The target is a Hyphomicrobiales protein containing an Activator of Hsp90 ATPase homologue 1/2-like C-terminal domain, and the sequence used may cover only that domain. The binding site spans several strands, the neighbouring loops and one face of a helix, mixing methionine-rich patches with charged side chains. The partner is a 92-residue helical minibinder. Nothing was measured in the laboratory: all structures and effects on binding are computed.

Target sequence: MAEPVAIAETVHDERVMKASPARVYMAFADAEARKRWEPTPPDMEMRYGPSSFEVGAHEESEMIKDGEVMAAFDTRYIDILPEKRIVSSIRVKAGGQIMSCSQSTVELVPEGNGTRVICYEQVVWFGGQNMKKEHQEGWRTLLDGLQNEVEESAA

Starting binder: DDDDDSGGLTEEEIKKVRKVIDKVKKFLKKHPESDADDPESKKFYKLIDLFIEALEEMIKEGPRSFRFFIAGLQFLLFAAKQIQELEAEENN

Structure prediction before any mutation:
């Protein structure tokens, strides 16, 4: 019985936001900001390990339902250029099994009075399923939340 | 009035989740938890049920959690593959 061959893809999305690179950068650097713009379903609970936004550090988090750890995320910061670029590696476990590993690069490029936020993700899935479309839609959702966080809206 | 307000999930995402859930439920009828004796297998079945419940809830109520949507779908697809391999072995 052969293990499925790992599947690798690159995912890309980008968006111009009406906020300075510094403002957008702080939405990533501030752990409380990240909690605001990355929602959690109301029937689940997030448990966060220590937060450390610096090169070489890692941040762990878990999603919990009915006392069970459903998913676990280990983010490690590979490189950080303030207000310019954030490079992270992410390991995802679900049900205690490693599902994927990825590297994400977020670039913040000044554009007019705002910022072009450019996202790349190199991801490897271990379960034999290509999930590129799902990740593309997920980045769109994440960028929606980030945009709402960094742009003052009437809501 | 619409119960299929997904809290931001696209029609395609909902279709994918429902297809995977249906596949897993069908396999569970063939391989019920009562066939599992060891603690790891029992926990595996419990986790499948919890992931199905959580994904169904997210479809109905939102909000969409990108991280959970991805992790949950990855786990259920992994589970479906594991069950499918058991069926292939039984038919050999």

Each design is made from, and compared with, the working design, meaning the best so far. Substitutions are always in the binder.

## Design 1: L50D/E89F

Leu50, in helix 2, lies against the target's Lys65, Asp66, Glu68 and Met70, while Glu89, in helix 3, touches target Met1. Computed binding goes down, and the starting binder is retained. Asp50 still reaches Met70 but brings negative charge close to Asp66 and Glu68, and Phe89 finds no lasting contact. Repulsion is a plausible cause, although the substitutions are not tested separately.

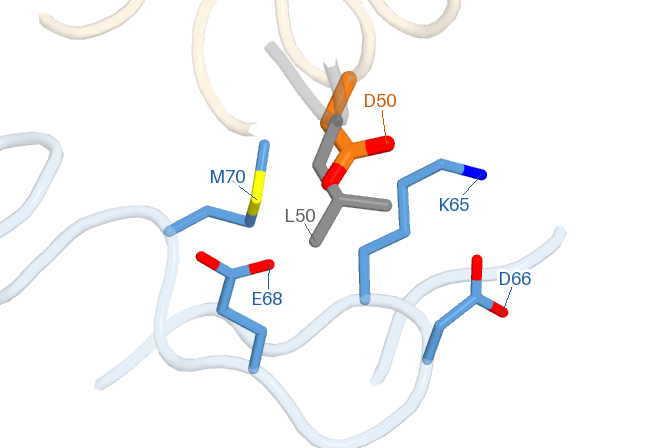
L50D beside target Lys65, Asp66, Glu68 and Met70, with the old side chain gray, the new one orange and target residues blue. Each close-up shows one of several predicted models, with close polar atoms joined by dashes; a bond that most other predictions lack is treated as absent in the text.

## Design 2: F78W

Phe78, in helix 3, rests on the target's Gln97 and Met99. The variant scores above the starting binder and becomes the working design. Trp78 keeps Gln97 but not Met99 in this model, and binder Arg64 gains contact with target Pro42. The larger ring may cover this partly polar surface better, though the contacts do not clearly explain the gain.

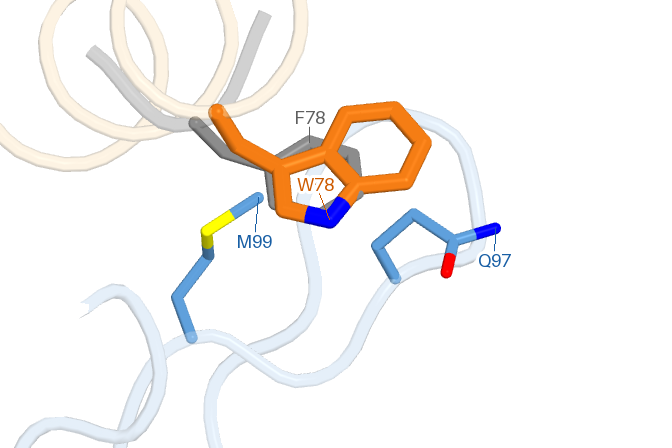
F78W with target Gln97 and Met99.

## Design 3: L77Y

The neighbouring Leu77 touches Gln129 in a target loop. With tyrosine, computed binding is essentially unchanged, so leucine stays. Tyr77 meets the same glutamine, suggesting that the ring and hydroxyl add little here.

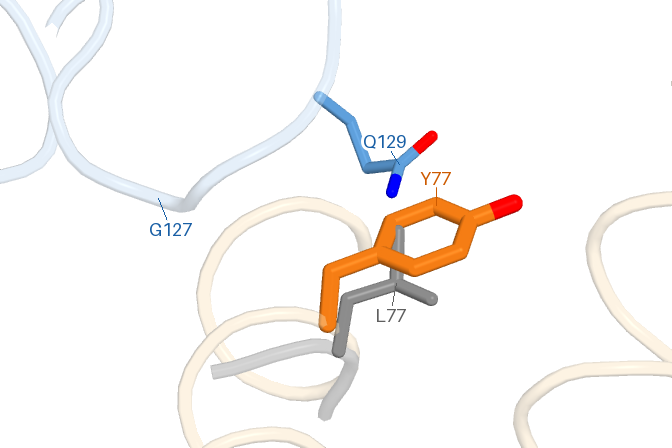
L77Y near target Gly127 and Gln129.

## Design 4: N92S

Asn92, the binder's last residue, has no persistent contact with the target. The variant scores level with the working design and is set aside. Ser92 is equally unengaged, which probably accounts for the lack of effect.

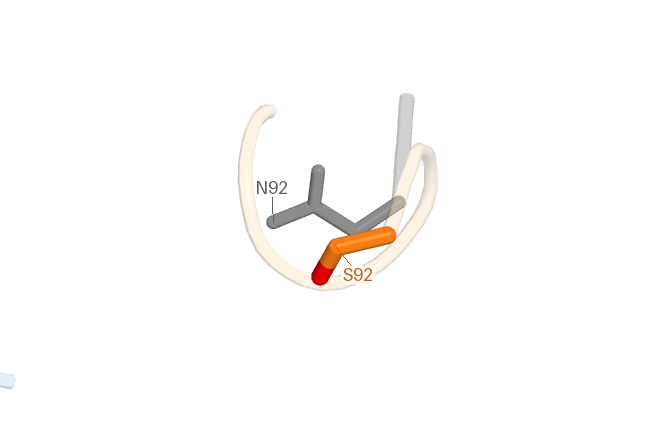
N92S, with no target residue near enough to draw.

## Design 5: D2N

Asp2 lies in the binder's acidic N-terminal tail and does not steadily touch the target. The modelled interaction stays about the same, and Asp2 is kept. Asn2 also finds no partner, so a single charge here seems to matter little.

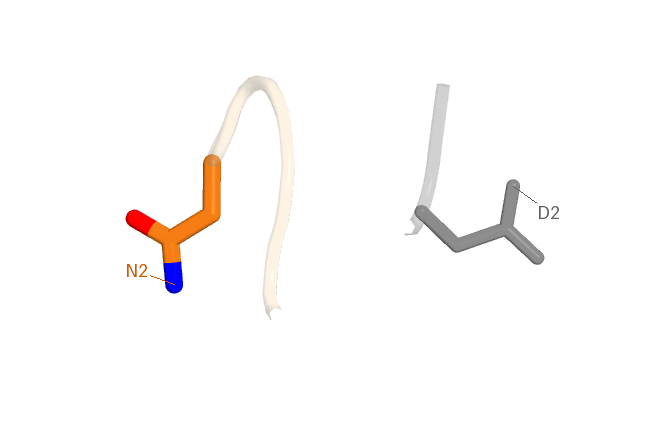
D2N, with the old binder superimposed on the new pose and no target residue within drawing range.

## Design 6: L47Y/K81I

Leu47, in helix 2, touches target Gly95, and Lys81, in helix 3, hydrogen-bonds to the backbone of target Gly127. The modelled interaction gets stronger, and both substitutions join F78W in the working design.

Tyr47 keeps Gly95, reaches Met70 and hydrogen-bonds to the Val69 backbone. Ile81 trades the lysine's hydrogen bond for packing against target Pro4 and Gly128, and Trp78 now meets Pro4 too. Tyrosine can offer both a nonpolar face and a polar tip to a strand, while isoleucine suits a proline and glycine surface. Either substitution, or both, could supply the gain.

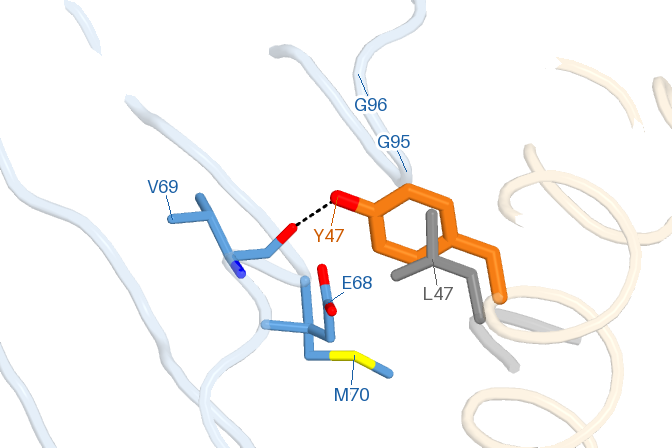
L47Y among target Glu68, Val69, Met70, Gly95 and Gly96.

## Design 7: R64Q

Arg64, in the loop before helix 3, leans on target Pro42. Glutamine makes no real difference to computed binding and is not adopted. Gln64 preserves the contact, which probably relies on the side chain's carbon stem more than its charge.

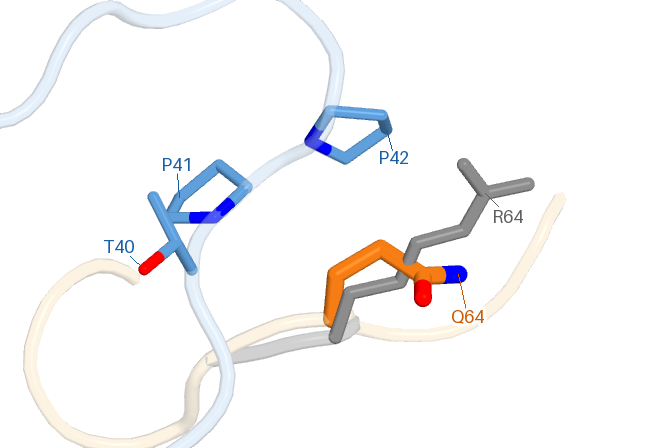
R64Q beside target Thr40, Pro41 and Pro42.

## Design 8: K46R

Lys46, in helix 2, lies along target Glu68 and forms a salt bridge with it. The variant scores on a par with the working design, which keeps lysine. Arg46 still touches Glu68 but lacks the bridge, while binder Glu53 gains one with target Lys65. These changes may offset each other, or such bridges may contribute little.

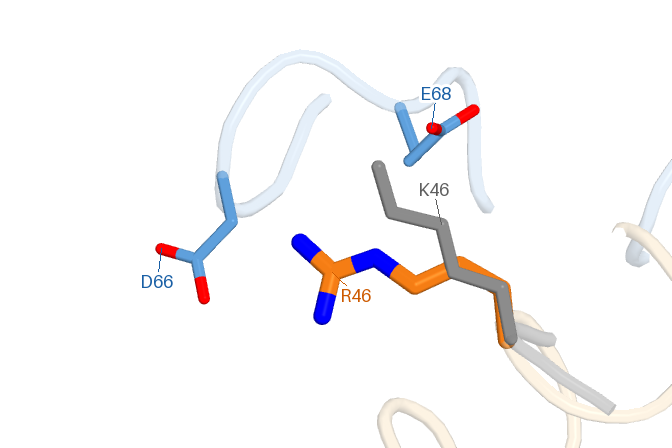
K46R near target Asp66 and Glu68.

## Design 9: D5K/I70M

Asp5, in the tail, has no regular target partner, whereas Ile70, in helix 3, sits against Glu134 and His135 of the target helix. Computed binding goes down, and neither substitution is kept. Lys5 remains unengaged and Met70 of the binder touches the same residues as isoleucine, so the contacts leave the decline unexplained. Methionine's flexibility might cost something, but the tail's charge reversal cannot be excluded.

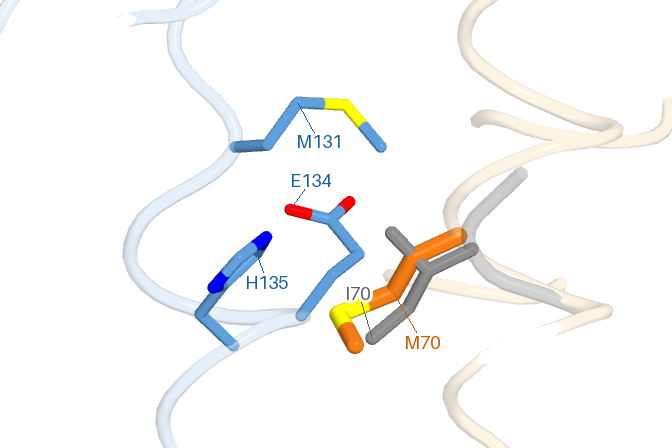
I70M with target Met131, Glu134 and His135.

## Design 10: A71F

The binder's Ala71, in helix 3, only grazes the target's Ala71, Val92, Ala94 and Met99. This variant scores below the working design and is dropped. Phe71 reaches target Phe73 and Val92, but binder Tyr47 loses target Met70, Gln74 loses Trp125, and Trp78 loses Pro4. The ring is probably too bulky, gaining local contact while displacing other parts of the interface.

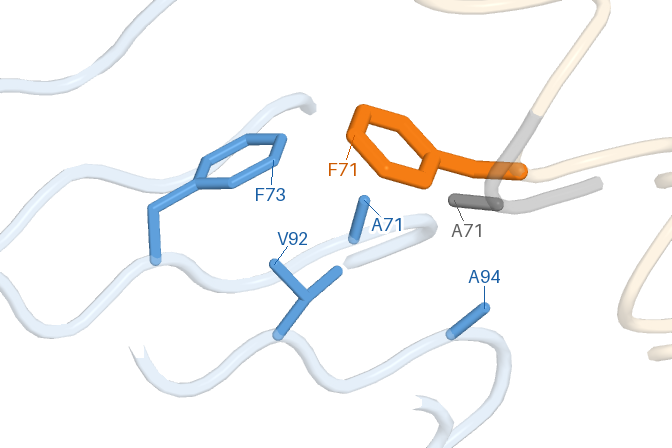
A71F facing target Ala71, Phe73, Val92 and Ala94.

## Design 11: F44Y/A54L

Both positions are in helix 2, where Phe44 brushes target Met1 and Ala54 brushes target Met44. The modelled interaction gets much weaker, so the pair is discarded. Tyr44 makes only glancing contact with Gln97, while Leu54 settles against Met44. Meanwhile, binder Tyr47 loses its hydrogen bond to Val69, Phe68 loses target Met70, and Ile81 loses Gly128. Added bulk may shift the helices, though it is unclear which substitution is responsible.

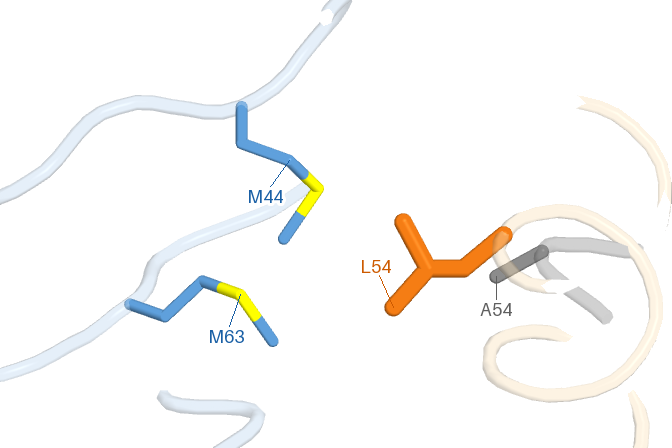
A54L beside target Met44 and Met63.

## Design 12: F68A/Q82D

In helix 3, Phe68 nestles among the target's Met44, Met63 and Met70. Gln82 touches target Met1 and Ala2 and hydrogen-bonds to the Ala2 backbone. Computed binding goes down sharply, and the working design stands. Ala68 touches Pro41 and Met63 but no longer the other methionines, and Asp82 retains only Met1. Removing a ring from a hydrophobic cluster is likely costly, but the lost hydrogen bond may contribute as well.

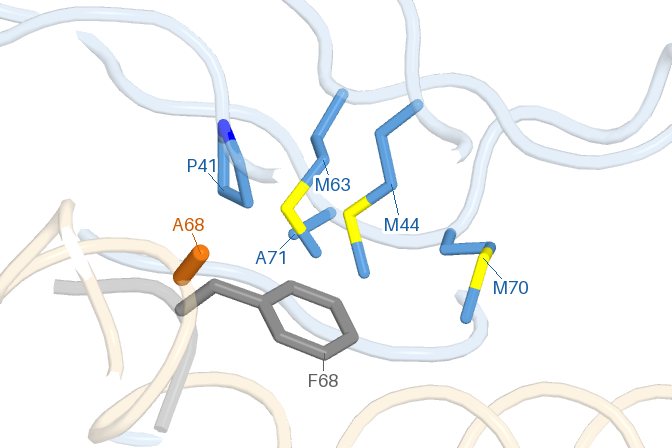
F68A with target Pro41, Met44, Met63, Met70 and Ala71.

## Design 13: Y47Q/R67Q

Tyr47 contacts target Met70 and Gly95 and hydrogen-bonds to the Val69 backbone. Arg67, in helix 3, forms a salt bridge with target Glu38 and rests on Phe73. The pair scores below the working design and is not carried forward. Gln47 keeps Gly95 and the backbone bond and adds a hydrogen bond to Glu68, but gives up Met70. Gln67 keeps Phe73 without the salt bridge. The added hydrogen bond apparently cannot compensate for the lost packing, the lost charge pair, or both.

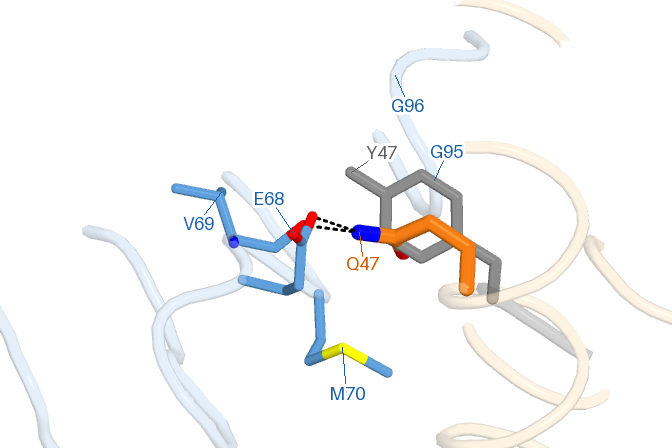
Y47Q among target Glu68, Val69, Met70, Gly95 and Gly96.

## Design 14: L73P

Leu73, within helix 3, presses against target Met131 and Glu134. The modelled interaction becomes far weaker, and leucine is retained. Pro73 hardly reaches either residue, and the helix 1 salt bridges from binder Glu12 and Lys16 to target Lys133 and Glu134 disappear. Proline lacks the backbone NH needed for helical hydrogen bonding, so it probably distorts the main contact helix as well as removing packing.

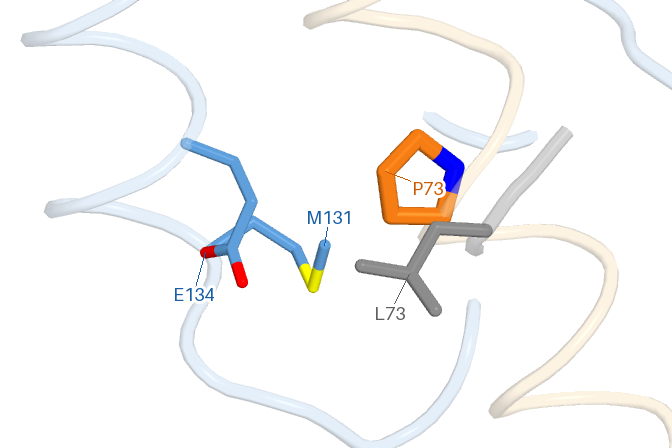
L73P next to target Met131 and Glu134.

## Design 15: F68R

Here Phe68, the ring contacting target Met44, Met63 and Met70, is replaced on its own. The variant scores far below the working design and is set aside. Arg68 keeps Met63 but turns toward Met46, Phe73 and Glu38, forming a salt bridge with the last. Like alanine, it leaves Met44 and Met70 uncovered. The methionine cluster seems to need a large nonpolar partner, and partly burying a charge may add to the cost.

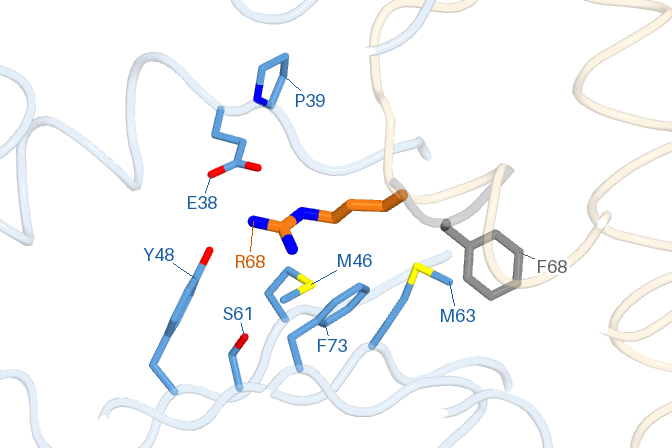
F68R among target Glu38, Pro39, Met46, Tyr48, Ser61, Met63 and Phe73.

## Overall result

The best binder is design 6, carrying L47Y/F78W/K81I. It scores above the starting binder, and its interface is predicted with confidence.

Final binder: DDDDDSGGLTEEEIKKVRKVIDKVKKFLKKHPESDADDPESKKFYKYIDLFIEALEEMIKEGPRSFRFFIAGLQFLLWAAIQIQELEAEENN

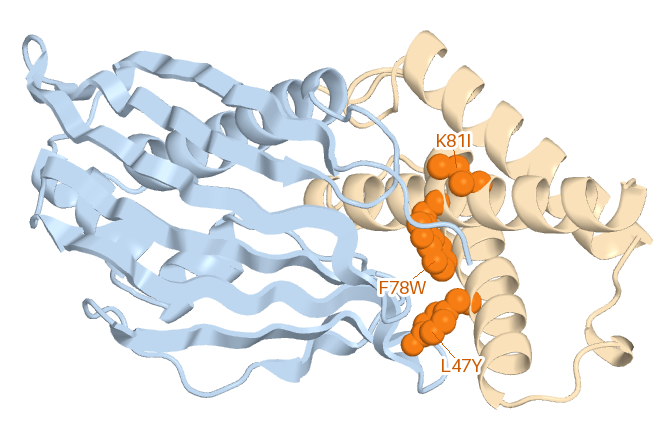
The final complex, with the target pale blue, the binder pale orange and the side chains that differ from the start as orange spheres.

The predictions favor a largely hydrophobic interface carried by an intact helix 3, supported by helix 2. Substitutions tested alone point to phenylalanine at binder position 68 for the methionine cluster, a small residue at 71, leucine rather than proline at 73, and tryptophan at 78, which in the final model spans target Pro4, Gln97, Met99 and Gly127.

Paired substitutions give less certain support to Tyr47 against the target's Val69 backbone and Met70, Ile81 against Pro4 and Gly128, Leu50 against Met70, and Arg67 opposite Glu38. The changes tried at binder positions 2, 46, 64, 77 and 92 make little predicted difference. The models argue against proline within helix 3, bulk at 71 and charge in place of Phe68, and more tentatively against enlarging residues 44 and 54 together or placing an acid near target Asp66 and Glu68.